The target is an HTH TetR-type domain-containing protein from Bacillales. Its binding site is a mostly helical surface on which aromatic and aliphatic side chains lie among polar and charged ones.

Target sequence: MSPRTKEQNEEIRKQRTQEIMQAAILVYAEKGYAASEIGEIAERAGLARGLVYHYFKNKQALFRELYEYMMDRTQRFTESHFEQEGSVFELFNRYARVVCDQVLEEPAVSLFYMRISMDVHYLYTDESFSPLEWAKSFMQPMAQAIVRGMDQETIRRGDASLMAMQFWGAVSQGMNYLNKLQQDLIAHGTSEPEIKKQLKSALDQVIESALAVIK

Starting design, a 65-residue minibinder: MKKLNPSVDVEDPNFKAAMKEVKRDLKENGYDLEKFREIFRKYGFEPESDKTLEIIVDFFSLFLK

Here is the predicted structure of the unmutated complex.
Amino acid sequence: MSPRTKEQNEEIRKQRTQEIMQAAILVYAEKGYAASEIGEIAERAGLARGLVYHYFKNKQALFRELYEYMMDRTQRFTESHFEQEGSVFELFNRYARVVCDQVLEEPAVSLFYMRISMDVHYLYTDESFSPLEWAKSFMQPMAQAIVRGMDQETIRRGDASLMAMQFWGAVSQGMNYLNKLQQDLIAHGTSEPEIKKQLKSALDQVIESALAVIK
Amino acid sequence: MKKLNPSVDVEDPNFKAAMKEVKRDLKENGYDLEKFREIFRKYGFEPESDKTLEIIVDFFSLFLK
Repeated sequence: MSPRTKEQNEEIRKQRTQEIMQAAILVYAEKGYAASEIGEIAERAGLARGLVYHYFKNKQALFRELYEYMMDRTQRFTESHFEQEGSVFELFNRYARVVCDQVLEEPAVSLFYMRISMDVHYLYTDESFSPLEWAKSFMQPMAQAIVRGMDQETIRRGDASLMAMQFWGAVSQGMNYLNKLQQDLIAHGTSEPEIKKQLKSALDQVIESALAVIK
Repeated sequence: MKKLNPSVDVEDPNFKAAMKEVKRDLKENGYDLEKFREIFRKYGFEPESDKTLEIIVDFFSLFLK
């Protein structure tokens, strides 16, 4: 029997990595970095502990690779989104709705982002990660889109870099607000339909406020 | 058919159903972009390119309900 191809081996690795990362996000969202353990992550993934160590040397490596994976996929989506043709104002409207909806549809992911941003210093012992450099790279597609929007007359004139920062600030703080609102409603014993209703109303307001930055 | 791109309406019931099926297939059968394309086509979406499909799947599939 022929050995598996390089493509087949890479596909198996992606599937197993995906399973481990999903479990890691759940454990981390519940417990934070210090209380997260490889053994629980393996159990949640339905995998042997030794198999997880096959892919990740230790907890720091696992969460560093997970963080980098999450950042990379978000950046690729953002770049692809703002490359599209059409009304730039509508691109910003759709983007805000996509990212804010993740809070409602994927609360564990939202909690992961909130907690991991405060734990980044545990992931990079050589201080190779720069939050400022990441933010500049992340904002570039938005700032470039704003310039195009000003030329289209679909975005108000202004300093494109500042407007991109203000827009993302409104969206990101809006997502933090939605997450806290959801946690508070759950803790108060609010019914699931009422939680959904209040979150949808708040989400619309977050998007409206963010878009006001570029009207 | 609707174009599948990063401006997809995340509230579209057909998009939600397509992503639910993609997530299930990914878990059971691994990452198979041609299979994901077939699933999206079943729900009325034509991906603009393999790169776009990959970006959308990668962005939306990490978490299943």

Each step mutated the running best, meaning the best binder found so far. All structures and changes in binding were computed, and none was measured.

## Step 1: Positions 8, 10 and 65

Per the model, Val8Glu, Val10Glu and Lys65Arg together probably impaired recognition of the target severely. In the binder's N-terminal loop, Val8 had only grazed the target, whereas Glu8 formed a salt bridge with target Arg94. Val10 had rested against target Val98 and Asp101, and Glu10 put a negative charge beside that aspartate. Position 65 made no lasting contact either way, and binder Pro6 lost its hold on target Ser80 and His81. Repulsion and a disturbed loop may have outweighed the new salt bridge. The starting design was retained.

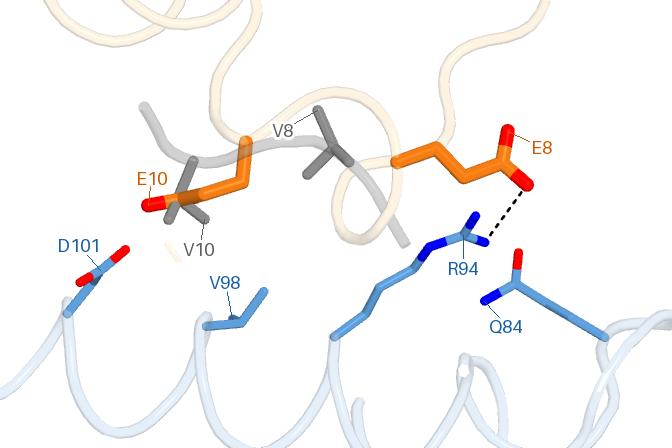
Val8Glu and Val10Glu near target Arg94, Val98 and Asp101, with old side chains gray, new ones orange and target residues blue. Throughout, dashed lines are the polar contacts of just the one model drawn; the discussion ignores those that don't recur across predictions.

## Step 2: Positions 5 and 59

Compared with the running best, the binder carrying Asn5Thr and Phe59Tyr showed a gain in predicted affinity. On binder helix 3, Tyr59 preserved the packing against target Thr74, Phe77 and Val98 and the backbone hydrogen bond to target Arg73, and it also leaned on that arginine. A ring with a polar tip may suit this border between hydrophobic and charged surface. Loop position 5 only brushed target Gln84 before and after. Neither mutation was tested alone, and both were carried forward.

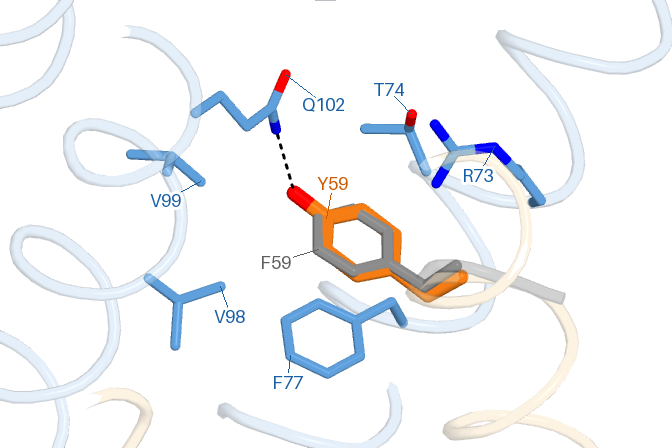
Phe59Tyr among target Arg73, Thr74, Phe77 and Val98.

## Step 3: Positions 5, 27 and 63

Thr5His, Lys27Gln and Phe63Trp gave a far worse predicted binder. His5 turned a glancing contact with target Gln84 into a hydrogen bond, while position 27 on helix 1 stayed marginal. Phe63 had no stable partner in the running best, but Trp63 lay against target Gln102, Glu106 and Val109 and hydrogen-bonded to the glutamine. Elsewhere, binder Pro6 lost its backbone hydrogen bond to target His81, and binder Glu11 approached the like charge of target Asp101. These mixed changes did not clearly explain so large a loss, and the mutations were dropped.

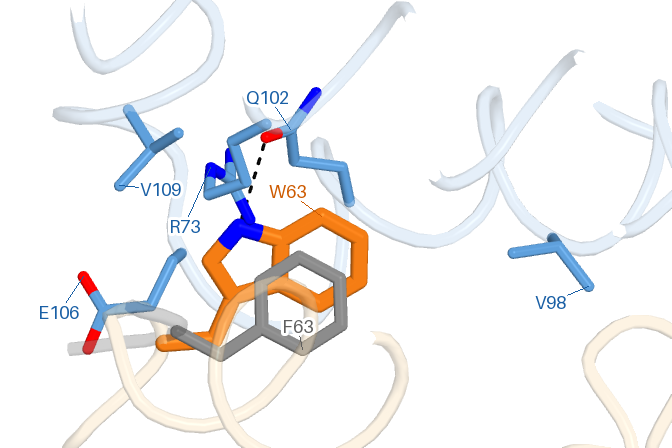
Phe63Trp beside target Gln102, Glu106 and Val109.

## Step 4: Positions 55, 63 and 64

Ile55Tyr, Phe63Leu and Leu64Ile were predicted to disfavor complex formation strongly. Ile55 on helix 3 had sat against target Phe77 and Ser80. In the binder's tail, Leu64 had touched target Gln22, Leu26 and Val109, while Phe63 lacked a steady contact. The variant could not be placed reliably, so its contacts were unknown. Crowding by tyrosine or a poor fit of the beta-branched isoleucine were possible causes. None of the three was kept.

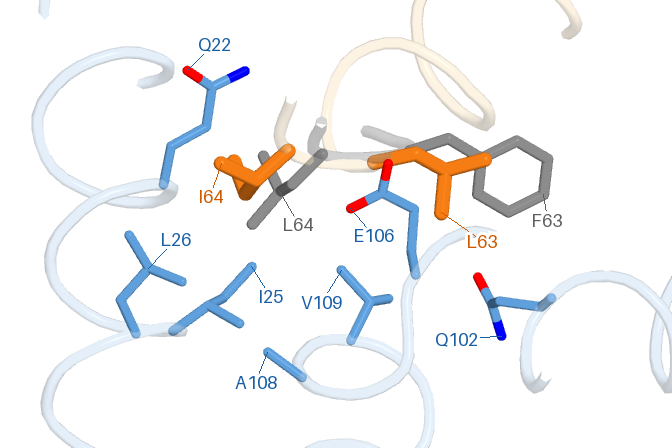
Phe63Leu and Leu64Ile near target Gln22, Leu26, Glu106 and Val109.

## Step 5: Position 6

The Pro6Tyr variant was predicted to bind less tightly than the running best. Tyr6 retained proline's contacts with target Ser80 and Gln84 and its backbone hydrogen bond to target His81, adding packing against that histidine and target Phe77. However, binder Glu11 lost its salt bridge to target Arg97, and binder Val10 and Ile55 each lost a packing contact. The large ring seemed to gain local contact at the expense of the surrounding interface, and proline stayed.

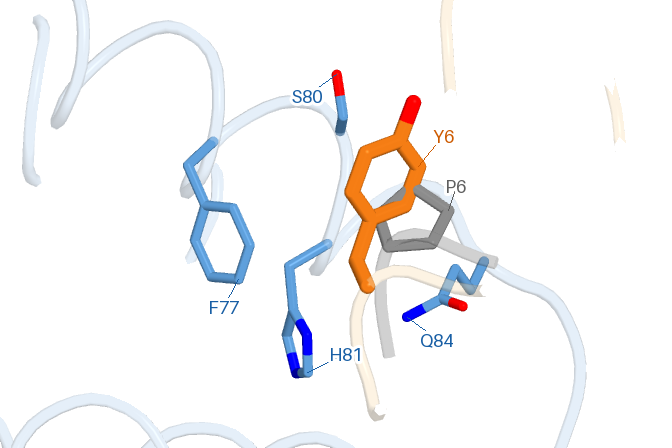
Pro6Tyr beside target Phe77, Ser80, His81 and Gln84.

## Step 6: Position 23

According to the model, Lys23Phe probably weakened recognition greatly. Lys23 on binder helix 1 had formed a salt bridge with target Glu106, whereas phenylalanine found no lasting partner. The mutation presumably exchanged a useful charge pair for an unsatisfied hydrophobic ring, although contacts also shifted elsewhere. Lysine was retained.

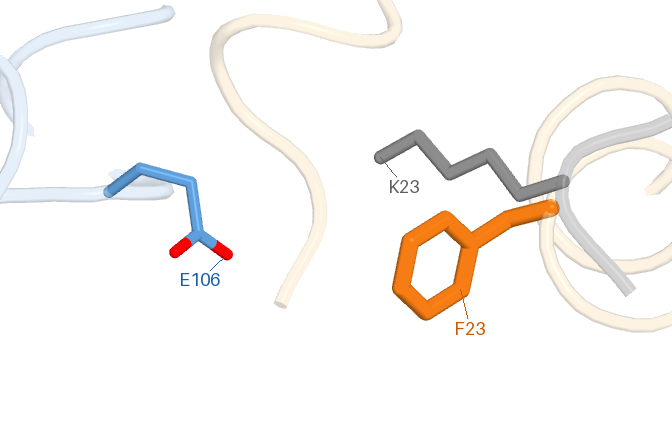
Lys23Phe with target Glu106.

## Step 7: Position 6

Relative to the running best, the binder carrying Pro6Ala gained predicted affinity. Alanine kept the contact with target Ser80 and the backbone hydrogen bond to target His81. It also settled against that histidine, while binder Thr5 took over the packing on target Gln84. Taken with the tyrosine result, this suggested that a small side chain, free of proline's ring constraint, let the loop seat more comfortably. Ala6 was carried forward.

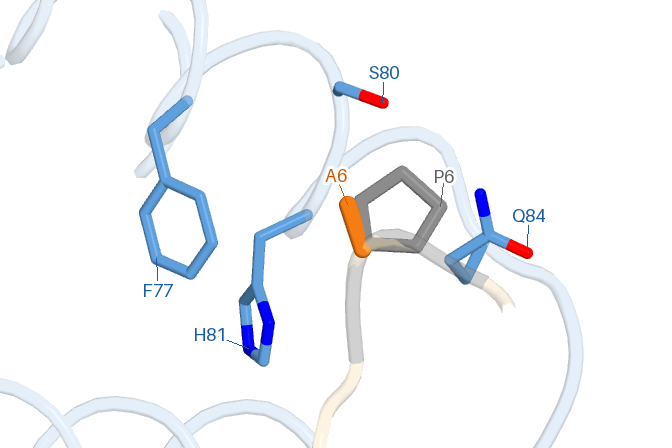
Pro6Ala beside target Phe77, Ser80, His81 and Gln84.

## Step 8: Position 11

Glu11Asp brought essentially no change in predicted binding. Glu11 in the binder loop had made a salt bridge with target Arg97, while aspartate, one methylene shorter, scarcely reached target Arg97 or Lys200. That bridge apparently contributed little, as is common when water competes for surface charges. The running best kept Glu11.

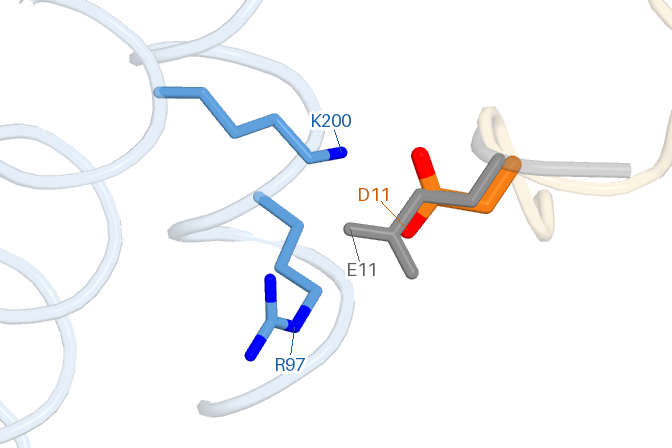
Glu11Asp near target Arg97 and Lys200.

## Step 9: Positions 5 and 59

In the model, Thr5Gly with Tyr59Phe likely left complex formation unaffected. Gly5 gave up most of threonine's contact with target Gln84. Phe59 still lay against target Thr74, Phe77 and Val98, losing target Arg73 but reaching target Gln102. Binder Ala6 lost its contacts with target His81, which binder Ser7 now touched. Either ring therefore seemed acceptable at position 59, though the two mutations could have offset each other. Thr5 and Tyr59 remained.

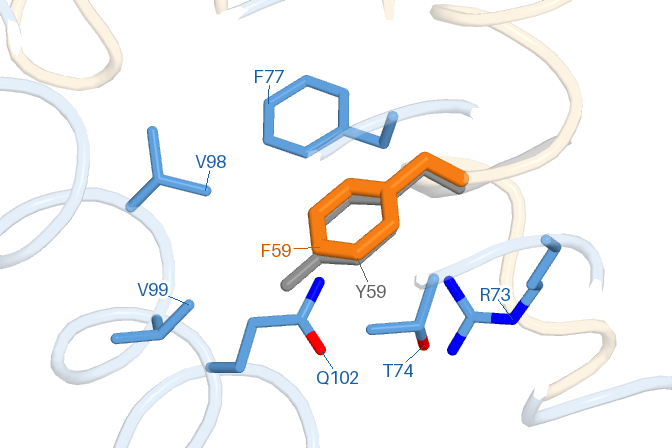
Tyr59Phe among target Arg73, Thr74, Phe77, Val98 and Gln102.

## Step 10: Position 9

The Asp9Gln variant was computed to bind less tightly than the running best. Both residues at this loop position only skimmed target Arg94, and the variant even gained contacts elsewhere, so the contacts did not explain the loss. Aspartate may have offered longer-range attraction to the arginine or helped shape the loop. Asp9 was kept.

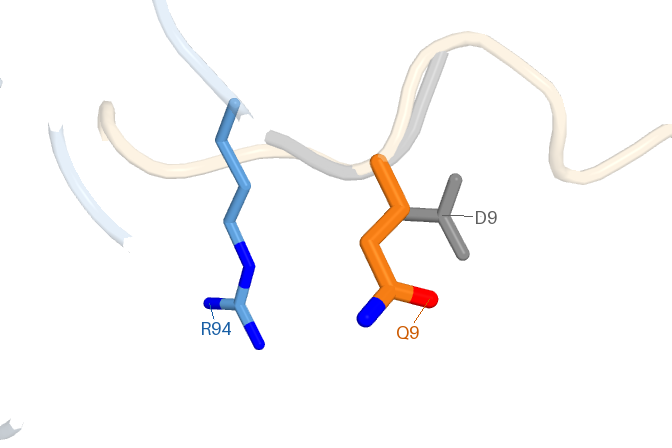
Asp9Gln near target Arg94.

## Step 11: Positions 7, 9 and 61

Per the model, Ser7Tyr, Asp9Arg and Ser61His probably impaired recognition severely. Ser7 had touched target Gln84 and made a backbone hydrogen bond to target Arg94, while Asp9 and, on helix 3, Ser61 were peripheral. No dependable binding arrangement emerged for the variant. Tyrosine might have crowded the loop, and arginine might have repelled target Arg94, but these effects could not be separated. All three mutations were discarded.

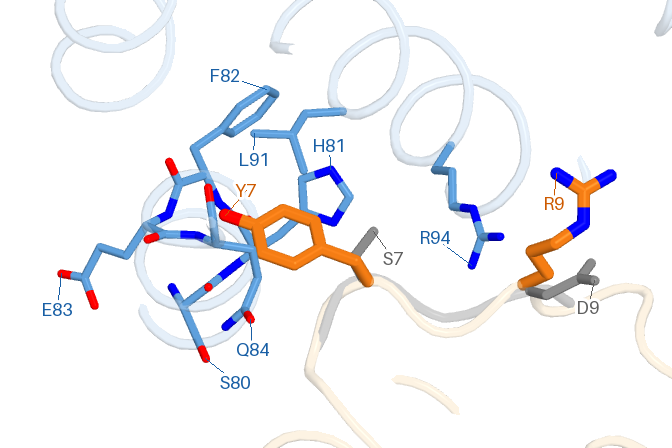
Ser7Tyr and Asp9Arg, laid onto the earlier design's pose, near target His81, Gln84, Leu91 and Arg94.

## Step 12: Positions 7, 52 and 65

Against the running best, the binder carrying Ser7Asn, Thr52Val and Lys65Arg showed higher predicted affinity. Asn7 preserved serine's contacts, added packing against target His81 and Leu91, and made a further hydrogen bond to target Arg94. Its compact amide seemed well suited to this partly polar patch.

Positions 52 and 65 had lacked steady contacts. Now Val52 on helix 3 grazed target Ser80, and the terminal Arg65 met target Glu106 through packing and a backbone hydrogen bond. Binder Ala6 and Val8 also reached target Phe77, although binder Tyr59 lost its backbone hydrogen bond to target Arg73. No single mutation could be credited, and Arg65 had found no partner in step 1. All three were carried forward.

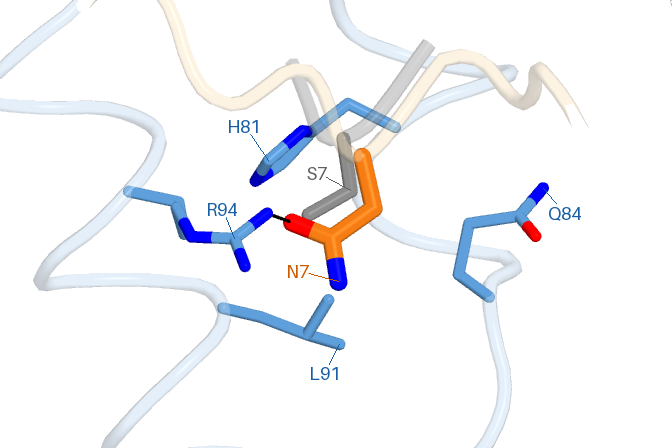
Ser7Asn among target His81, Gln84, Leu91 and Arg94.

## Step 13: Positions 4, 8 and 65

Leu4Met, Val8Phe and Arg65Phe made a much worse binder in the prediction. Leu4, in a binder strand, had no regular target contact, but Val8 had rested on target Phe77 and Arg65 had engaged target Glu106. The variant's placement was uncertain. A ring may have been too bulky at position 8 or poorly matched to the acidic neighbor of position 65. The running best was unchanged.

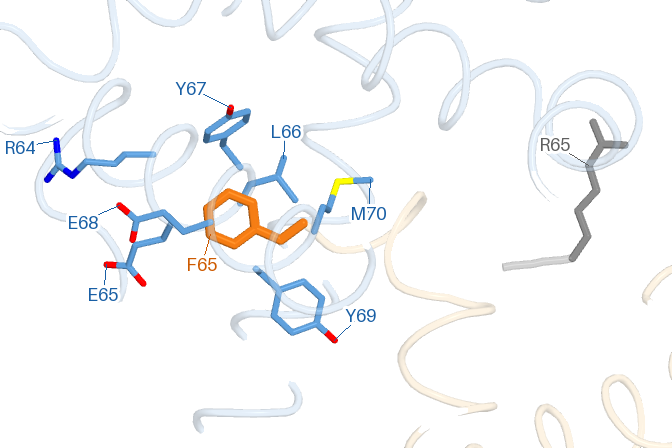
Arg65Phe, laid onto the earlier design's pose, with target residues Arg64 through Met70.

## Step 14: Positions 6, 7 and 59

Ala6Asn, Asn7Pro and Tyr59Arg were expected to disfavor complex formation heavily. Ala6 and Asn7 had hydrogen-bonded to target His81 and Arg94, respectively, and Tyr59 had covered target Thr74, Phe77 and Val98. The model found no convincing complex, and each mutation was a plausible cause. Asparagine enlarged position 6, proline removed the side-chain amide and restricted the backbone, and arginine brought charge to a largely hydrophobic patch. None was adopted.

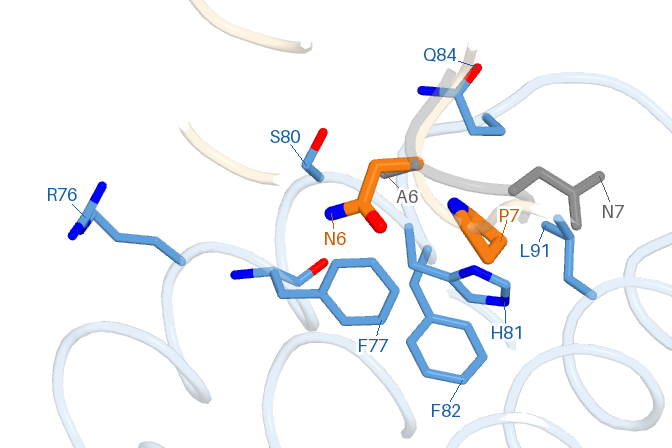
Ala6Asn and Asn7Pro, laid onto the earlier design's pose, near target Phe77, Ser80, His81 and Gln84.

## Step 15: Position 58

The Asp58Tyr variant was predicted to bind far less tightly than the running best. Asp58 on helix 3 had lain against target Arg73 and formed a salt bridge with target Arg76. With tyrosine there, the binder could no longer be positioned with confidence. This single mutation suggested that the two arginines favored a small acidic partner, though lost charge and added bulk could both have mattered. Asp58 stayed.

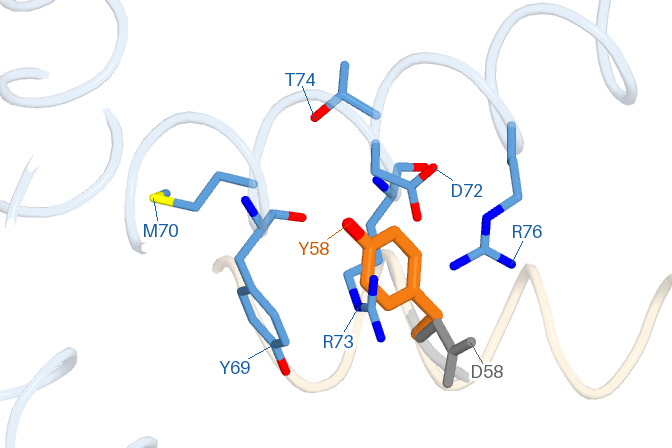
Asp58Tyr, laid onto the earlier design's pose, near target Asp72, Arg73 and Arg76.

## Step 16: Positions 7 and 59

By the model's account, Asn7Glu with Tyr59Ser probably damaged recognition greatly. Asn7 had fitted among target His81, Gln84, Leu91 and Arg94, and Tyr59 had covered the patch around target Phe77 and Val98. The variant yielded no trustworthy bound structure. Serine was probably too small to replace the ring, and glutamate may have fitted the loop site poorly despite the nearby arginine. Neither was kept.

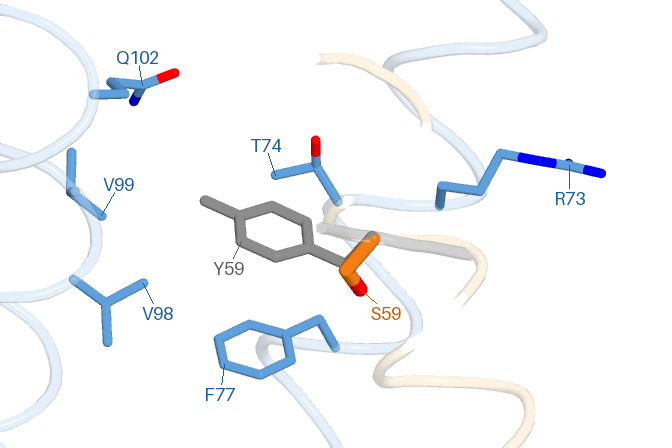
Tyr59Ser, laid onto the earlier design's pose, among target Arg73, Thr74, Phe77 and Val98.

## The final design

The overall best came from step 12 and was predicted to bind far better than the start, with a confidently modelled interface. It carried Asn5Thr, Pro6Ala, Ser7Asn, Thr52Val, Phe59Tyr and Lys65Arg.

Final sequence: MKKLTANVDVEDPNFKAAMKEVKRDLKENGYDLEKFREIFRKYGFEPESDKVLEIIVDYFSLFLR

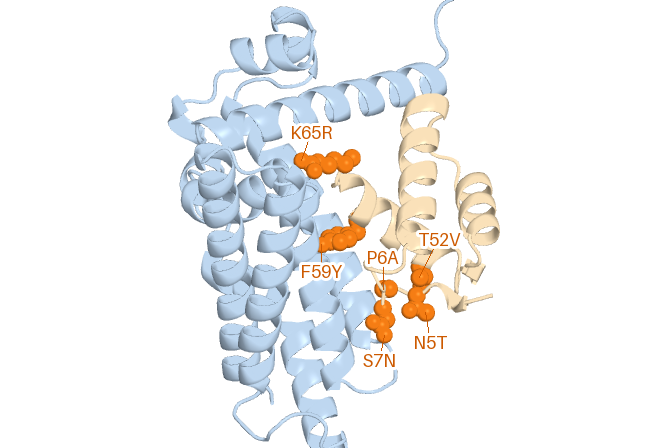
The final complex, with the target pale blue, the binder pale orange and side chains that differ from the start as orange spheres.

The predictions favored a hydrophobic face on binder helix 3, with Ile55, an aromatic ring at position 59 and Phe60 gathered around target Phe77 and Val98. Beside them, the small acidic Asp58 paired with target Arg76, and Leu62 lay against target Tyr69, Met70 and Arg73. The binder's tail, Phe63 to Arg65, extended the interface around target Glu106.

In the binder's N-terminal loop, the predictions favored a small residue at position 6, a compact hydrogen-bonding one at 7 and aspartate at 9, with valines supplying packing at 8 and 10. Either acid served at binder position 11. Lysine was preferred to phenylalanine at binder position 23, although its salt bridge was not among the final contacts.

The clearest changes to avoid, each tested alone, were aromatic rings at binder positions 6, 23 and 58 and glutamine at 9. Combined mutations also cast doubt on bulky rings at 7, 8 and 55, an acid beside target Asp101, and loss of the ring at 59. Extra contacts at one position did not guarantee better predicted binding, especially when the loop lost contacts elsewhere.